# Substitutions in a minibinder against a minor tail protein

The target is the minor tail protein of Corynebacterium virus Zion.

Target sequence: MKLTPLSSPLERHGTGSPEGKVTAPIGAVYTDSAATAGAIRWIKTSGTGSTGWQVEYGDTGIRSLPRPQIFSGGGFMLSRSGNYVHAIIHAATLASNLPAGQEFITLPPGFRTATAFRVQAQDAYLDVRSNGGIAQIATNLSAGKIVSFGAVYRTYDPWPTTLPGYPA

Starting minibinder: MSRSDRRGRRLLARIFREMLRVARREGLSRRSVRFVFIFMATHGRMKHPGGSPERLARLFRRHVRRRRARWIAAVRRAE

The predicted pose of the binder on its target:
Amino acid sequence: MKLTPLSSPLERHGTGSPEGKVTAPIGAVYTDSAATAGAIRWIKTSGTGSTGWQVEYGDTGIRSLPRPQIFSGGGFMLSRSGNYVHAIIHAATLASNLPAGQEFITLPPGFRTATAFRVQAQDAYLDVRSNGGIAQIATNLSAGKIVSFGAVYRTYDPWPTTLPGYPA
Amino acid sequence: MSRSDRRGRRLLARIFREMLRVARREGLSRRSVRFVFIFMATHGRMKHPGGSPERLARLFRRHVRRRRARWIAAVRRAE
């Protein structure tokens, strides 16, 4: 006889994140029926208490960020699906000089790279930092120079509690 | 190249042309449309990792048509 309970002991559900709220063993799953910040299905990956939940399935959707005022043009977009972030800076043209080492944007919580990396970004050589900061590091960049960057990277950030920017 | 790959590529090309026609009426540049198009196409692949190229392109077309105001605003922000 197959038993199909109305509520399985292995299946939990509610609204919002289970983190810090729902006690479960490793391997337990939880469904956020409100799809809060695009997070739908969580899995317990560590511990036996109420912490140690990670998003197994979720997607923030596309977030179109406001352009930092140091740029006169260009676009900033990002999204997160599971533990991966897709981020693009498109043709961001400097309106003023950018000193080497100065961060020109800080990526929002939930979208920061797990491992810092460096990348040539058209006129810029960028340091993409795990604290979310992005800086030009090779030389000072003059007004009129262009930053163009695209990456998909892993994040260890907790799932964002609020979505940045605007939907696209 | 698979049949799904060919159909998916053709559909993506039509979607890009459709977005360009809409954006031209809004005075928006081809460059900014391409940026938003590429990001949206890449996002679809990340969201549906098991999806065939043709299926992903059909989902993308649906989004472009149903969420016109959203992607136009994103193109405008990228100008």
């Amino acid at each position: 006889m197959k038993l199909t309970p109305l509520s399985s002991p292995l299946e939990r559900h509610g609204t919002g994140s289970p983190e810090g709220k729902v006690t479960a063993p490793i391997g337990a799953v939880y469904t956020d029926s409100a799809a809060t910040a695009g997070a739908i299905r969580w899995i317990k990956t560590s511990g036996t208490g109420s912490t140690g939940w990670q998003v197994e399935y979720g997607d923030t959707g596309i977030r179109s960020l406001p352009r930092p005022q140091i740029f006169s043009g260009g676009g900033f977009m990002l999204s997160r699906s599971g533990n991966y972030v897709h981020a693009i800076i498109h043709a961001a043209t400097l309106a003023s000089n950018l000193p080497a080492g100065q961060e020109f944007i800080t990526l929002p919580p939930g979208f920061r790279t797990a491992t810092a990396f460096r990348v040539q970004a058209q006129d810029a050589y960028l340091d993409v930092r795990s604290n979310g900061g992005i800086a030009q590091i090779a030389t000072n960049l003059s007004a009129g120079k262009i930053v163009s960057f695209g990456a998909v990277y892993r994040t260890y950030d907790p799932w964002p509690t609020t979505l940045p920017g605007y939907p696209a | 190249m698979s049949r799904s790959d060919r159909r998916g590529r053709r559909l993506l090309a039509r979607i890009f042309r459709e977005m360009l026609r809409v954006a031209r009426r809004e005075g928006l540049s081809r460059r900014s449309v391409r940026f938003v198009f590429i990001f949206m196409a890449t996002h679809g692949r990340m969201k549906h990792p098991g999806g065939s190229p043709e299926r992903l392109a059909r989902l993308f077309r649906r989004h472009v048509r149903r969420r016109r105001a959203r992607w136009i605003a994103a193109v405008r922000r990228a100008e």

Every structure and binding outcome here comes from computational prediction, not from measurement.

## F35M/R77Y/E79M

What would you expect F35M/R77Y/E79M to do to binding? The prediction is that it becomes much weaker.

In the starting design, our parent, Phe35 on helix 2 rests against target Gly75, Met77, Ile88 and His90. Binder Arg77, on helix 4, hydrogen-bonds to target Ser64, while binder Glu79 only grazes the target. The candidate has no reliable bound pose, and we cannot apportion blame among the substitutions.

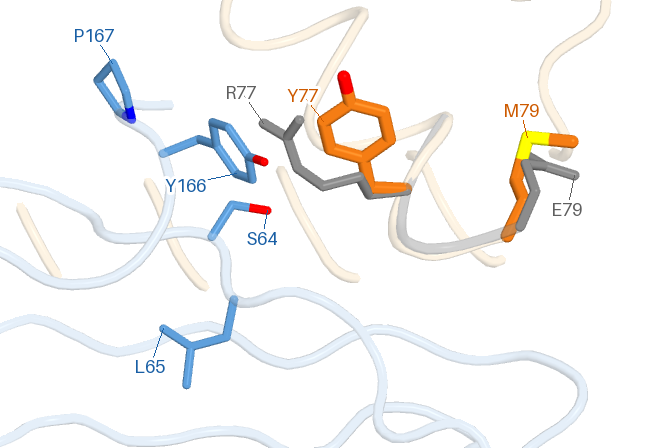
R77Y and E79M overlaid on the parent's pose near target Ser64, Leu65, Tyr166 and Pro167, with old side chains gray, new ones orange and target residues blue. These views use one predicted model apiece and draw its polar contacts as dashes; the text follows the consensus of the predictions, so the two can differ.

## H63Y

How would you characterise the effect of H63Y? Unfavourable: predicted binding suffers.

Binder His63, on helix 3, hydrogen-bonds to the backbone of target Ala168. With tyrosine, the complex cannot be modelled with confidence. Tyrosine can also donate a hydrogen bond, but its longer reach probably misses the geometry that histidine supplies.

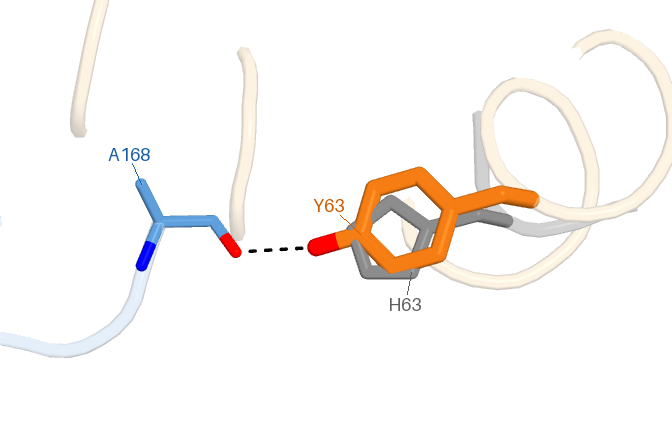
H63Y beside target Ala168.

## F35L

Does binding rise after F35L? No, it is predicted to fall steeply.

Leucine keeps the position hydrophobic, yet no dependable pose emerges. Because this substitution stands alone, we can infer that the patch around target Gly75, Met77, Ile88 and His90 favours phenylalanine's broad, flat ring over a smaller, branched chain.

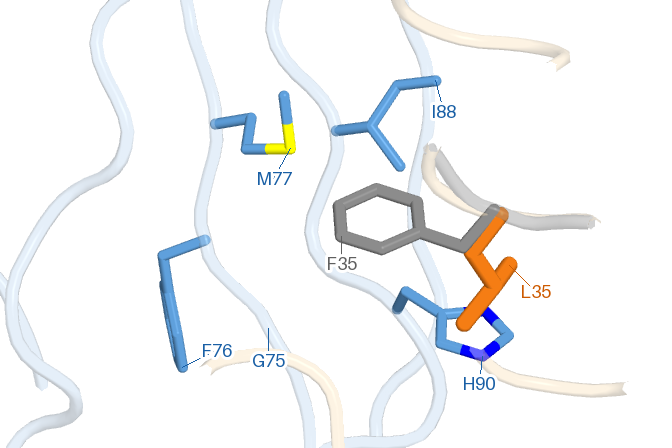
F35L overlaid on the parent's pose among target Gly75, Phe76, Met77, Ile88 and His90.

## T42V

Does T42V give a better binder, a worse one or an equivalent? A better one, by prediction.

Both threonine and valine at this helix 2 position lie against target His86. They are nearly the same shape, but valine has a methyl in place of the hydroxyl, which may suit packing against a ring. This candidate becomes the parent.

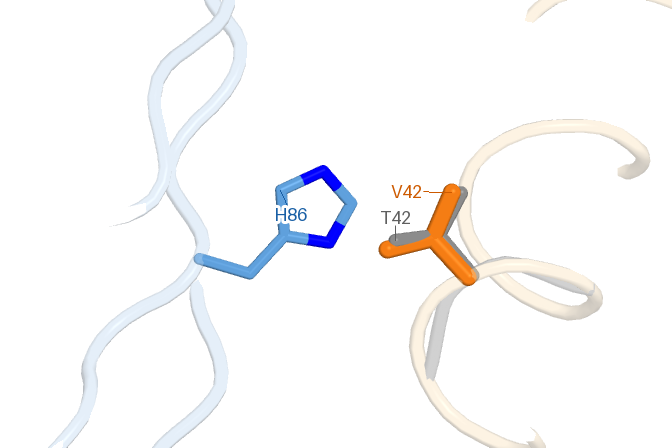
T42V beside target His86.

## R31S

What, if anything, should R31S do to the strength of binding? It is expected to strengthen it.

Binder Arg31, on helix 2, leans against target His90, whereas serine forms a hydrogen bond with it. A short polar side chain plausibly makes that bond with little loss of flexibility. Ser31 joins Val42 in the parent.

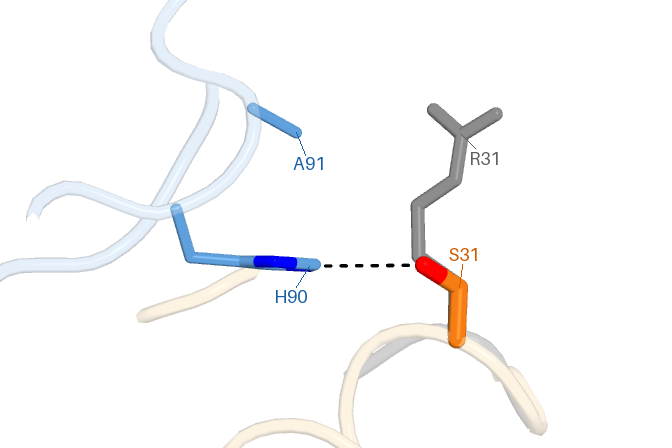
R31S near target His90 and Ala91.

## F39V/M40K/W71P

What is the effect of F39V/M40K/W71P? Strongly unfavourable: computed binding suffers badly.

On helix 2, Phe39 covers target Ile62, Met77, Leu78, Ser79, His86, Ala87 and Ile88, and Met40 also meets Ile62. Binder Trp71 has no stable contact. The candidate finds no convincing pose. Lysine brings charge to a hydrophobic contact and proline may break helix 4, but no single cause is isolated.

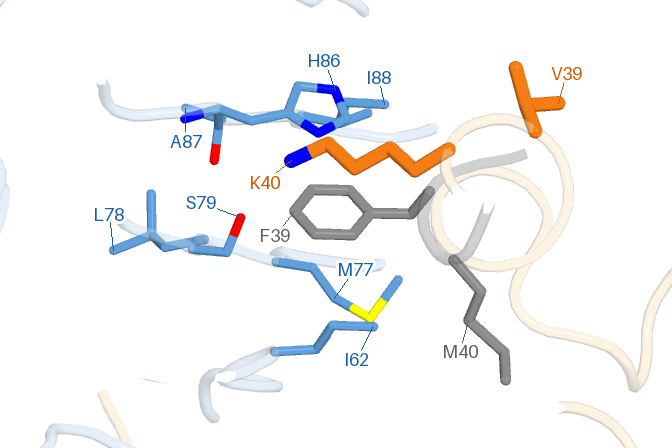
F39V and M40K overlaid on the parent's pose near target Ile62, Met77, His86 and Ile88.

## F39W/W71H/R77N

Is binding higher after F39W/W71H/R77N? No, in the model it drops sharply.

Again the binder cannot be placed with confidence. Tryptophan may crowd the target strands beneath binder position 39, while asparagine may be too short to reproduce Arg77's contacts with target Ser64 and Tyr166. An effect of His71 on the binder's fold is also possible.

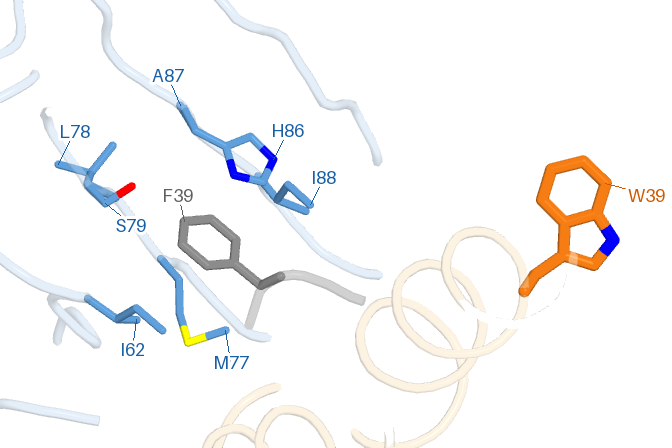
F39W overlaid on the parent's pose near target Ile62, Met77, His86 and Ile88.

## L59A

Is the L59A candidate better, worse or equivalent? Equivalent, as far as prediction can tell.

Neither leucine nor alanine at this helix 3 position holds a contact with the target, which fits the neutral result. The parent keeps Leu59.

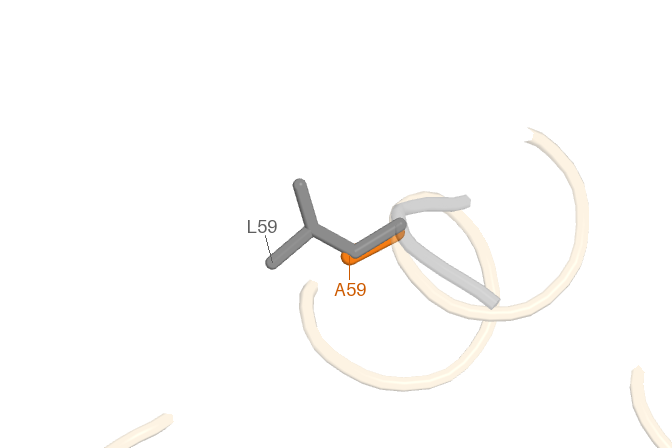
L59A, with no target residue near enough to be drawn.

## F39N/R77Q

What would you expect from F39N/R77Q? Predicted binding weakens greatly.

No trustworthy pose remains. Asparagine puts a polar amide beside target Ile62, Met77 and Ile88, and glutamine gives up the charge and reach that binder Arg77 has near target Ser64. Either could be responsible.

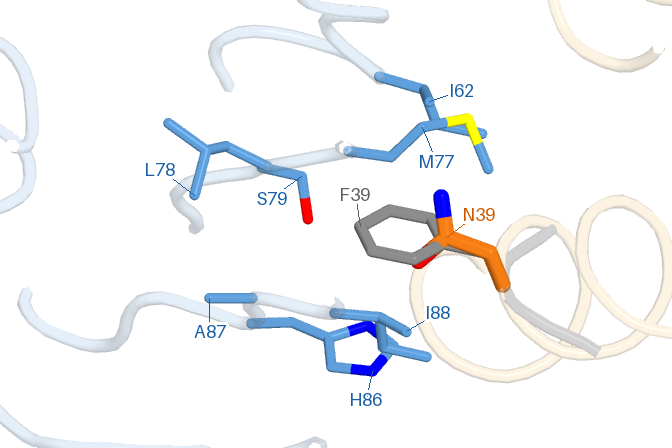
F39N overlaid on the parent's pose near target Ile62, Met77, Ser79 and Ile88.

## F35L/R77K

How does F35L/R77K affect binding? Very unfavourably, according to the prediction.

Lysine preserves the positive charge near target Ser64 and Tyr166, yet the binder's placement is uncertain. F35L alone has already caused a large predicted loss, so we learn little about whether lysine can replace Arg77.

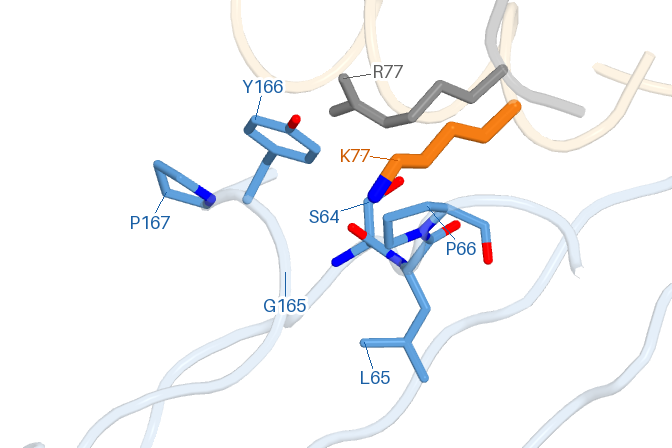
R77K overlaid on the parent's pose near target Ser64, Leu65, Tyr166 and Pro167.

## F39W/V42Y/M46A

Does F39W/V42Y/M46A raise binding? No, modelled binding falls a long way.

In the parent, all three helix 2 residues touch target His86, and Met46 also reaches target Ser81, Tyr84 and Val152. The candidate lacks a credible pose. Two enlarged side chains may crowd His86 while alanine vacates methionine's patch, though we cannot separate these effects.

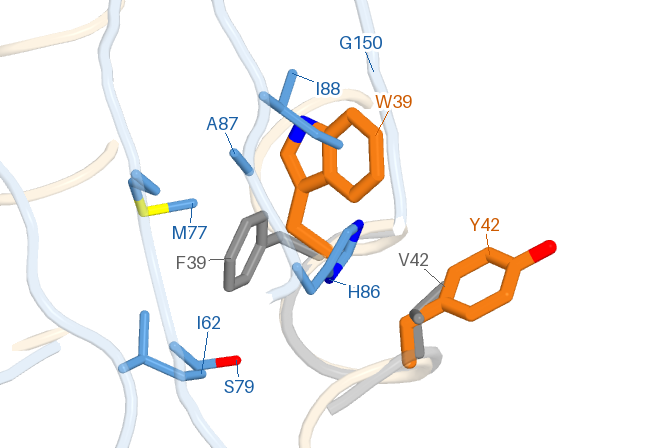
F39W and V42Y overlaid on the parent's pose near target Met77, His86, Ile88 and Gly150.

## I38R/M40I/F60V

Better binder, worse or equivalent: which is I38R/M40I/F60V? A better binder, in the model.

Ile40 keeps Met40's hydrophobic contact with target Ile62. Binder positions 38 and 60, on helices 2 and 3, have no lasting target contact before or after, and binder Phe39 loses touch with target Ala87. These contacts do not explain the gain. All three substitutions pass into the parent.

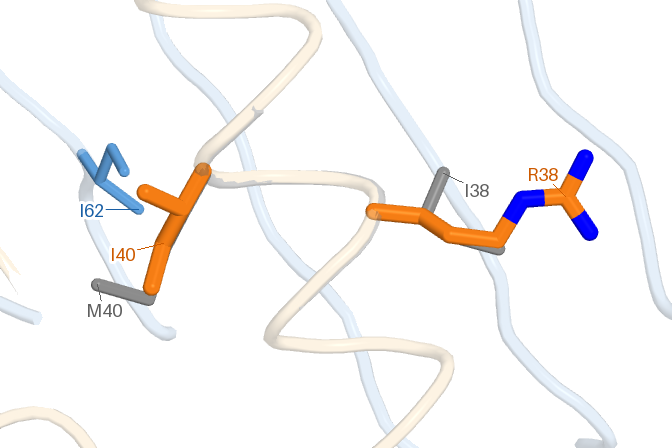
M40I and I38R, with target Ile62.

## A74V

What should A74V do to the strength of binding? It is expected to weaken it severely.

Binder Ala74, on helix 4, just brushes target Ser64, Met77 and Ala168. With valine, no reliable pose is found. There may be room for little more than a methyl group here, and valine is also less suited to helices. A light contact need not mean spare space.

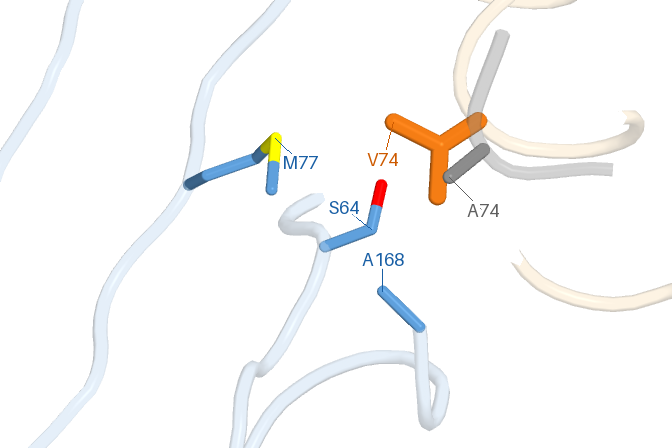
A74V among target Ser64, Met77 and Ala168.

## F39M/A78N

How would you describe the effect of F39M/A78N? Highly unfavourable: predicted binding suffers greatly.

Binder Met39 touches the same target residues as Phe39. On helix 4, Ala78's backbone hydrogen bond with target Gly74 gives way to Asn78 lying against target Gly74 and Gly75 and bonding to the latter's backbone. Binder Ala74 also settles against target Ala168. The lost backbone bond may matter, but the contacts give no clear explanation for so large a decline.

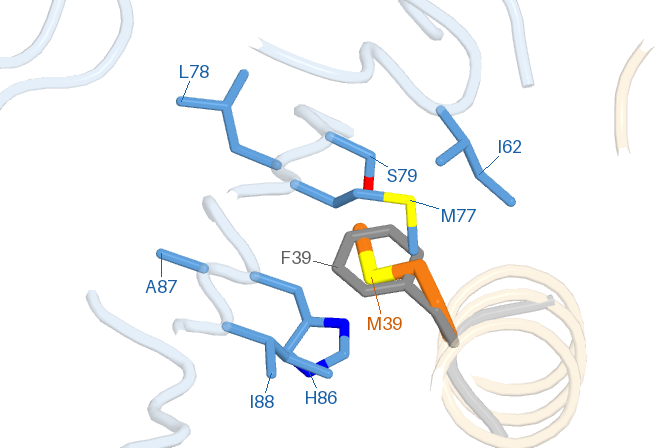
F39M near target Ile62, Met77, Ser79, His86 and Ile88.

## F39A/R67H

Does binding rise with F39A/R67H? Yes, it is predicted to rise.

Of Phe39's broad footprint, alanine retains only target Met77. Binder Arg67, in a loop, skims target Ala168, and histidine there makes no persistent contact. Meanwhile, binder Phe35 gains target Phe76, and binder His43 and Met46 both reach target Ser79.

Removing the ring may let helix 2 sit closer, although neither substitution is tested alone. Evidently a residue with many contacts can be dispensable. This candidate becomes the parent.

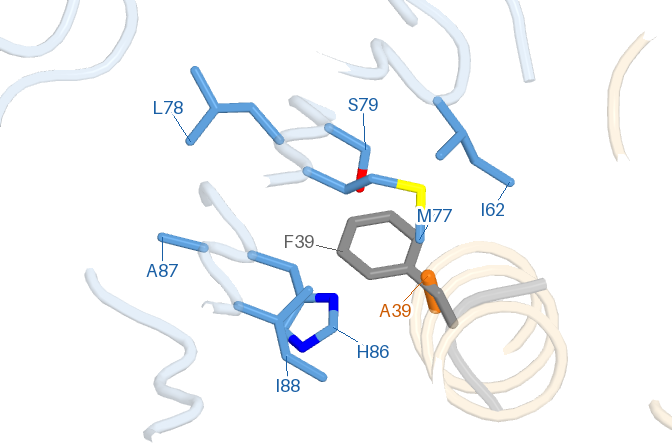
F39A near target Ile62, Met77, Ser79, His86 and Ile88.

## F35T/R70V

Is F35T/R70V an improvement, a setback or neither? A major setback in predicted binding.

The candidate has no well-defined pose. Threonine is probably too small and polar for Phe35's patch, consistent with the leucine result. Valine also shortens binder Arg70, which lies along target Pro167 and Ala168 from helix 4, so both substitutions may contribute.

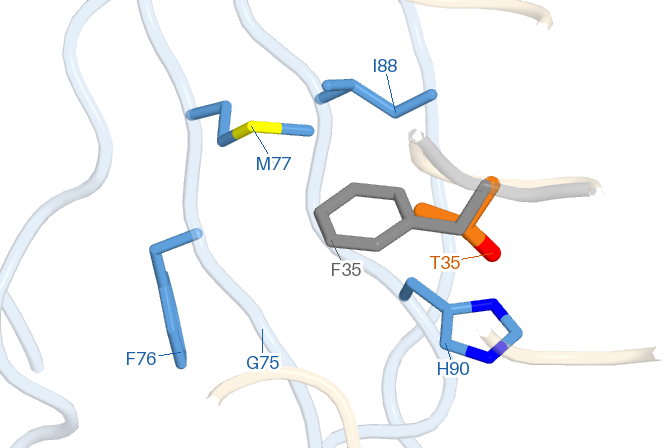
F35T overlaid on the parent's pose among target Gly75, Phe76, Met77, Ile88 and His90.

## H63V

What would you expect H63V to do to binding? The prediction is a drastic weakening.

Valine's side chain cannot make His63's hydrogen bond to the backbone of target Ala168, and the pose becomes uncertain. Together with the tyrosine result, this suggests that the site needs a polar group at just the right distance.

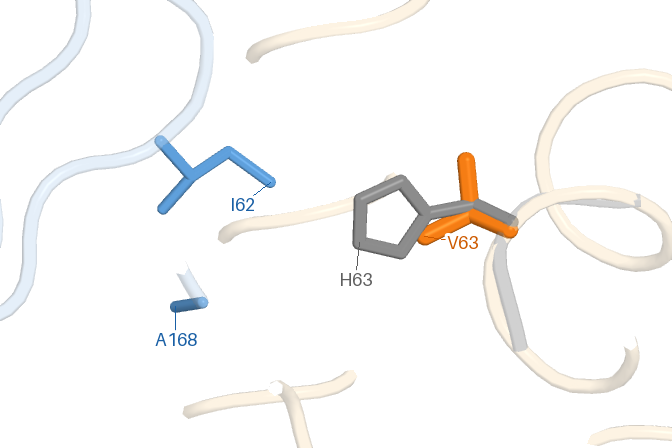
H63V overlaid on the parent's pose near target Ile62 and Ala168.

## The resulting design

The best design overall carries R31S/I38R/F39A/M40I/T42V/F60V/R67H. It is predicted to bind far better than the starting design, with a confidently modelled interface.

Final sequence: MSRSDRRGRRLLARIFREMLRVARREGLSRSSVRFVFRAIAVHGRMKHPGGSPERLARLVRRHVRRHRARWIAAVRRAE

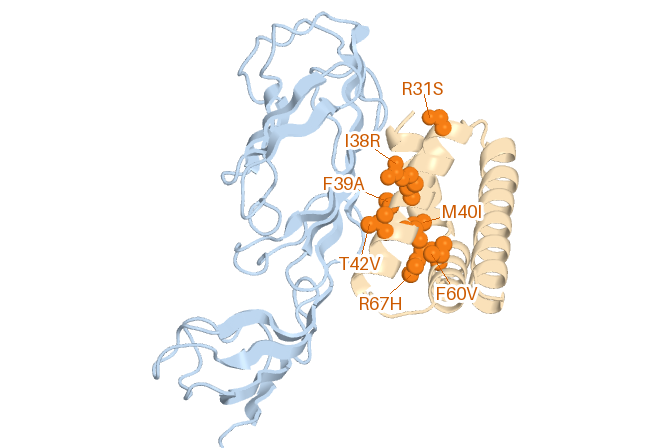
The whole final complex, with the target pale blue, the binder pale orange and side chains that differ from the start as orange spheres.

## What does this target want from a binder?

The predictions favour helix 2 lying across the target's strands, with the aromatic Phe35 on target Gly75, Phe76, Met77, Ile88 and His90. They also favour a small hydrogen-bonding Ser31 for target His90 and a compact, nonpolar Val42 for target His86. Binder Ala39 against target Met77 and Ile40 against target Ile62 fit well, though each arrives alongside other substitutions.

Binder Val36 also touches target Met77, His43 and Lys47 offer polar partners to target Asp59, and Met46 spreads a long hydrophobic chain from target Ser79 to His86 and Val152. None of these is tested alone.

Beyond helix 2, the predictions favour His63 bonding to the backbone of target Ala168, and a small Ala74. The best design also retains Arg70 on target Pro167 and Ala168, Arg77 bonded to target Ser64 and Arg67, and Ala78's backbone bond to target Gly74. Their individual importance is uncertain, since they change only in combinations.

The clearest things to avoid, on these predictions, are giving up the ring at binder position 35, replacing His63 with a longer or nonpolar side chain, and adding branched bulk at binder position 74.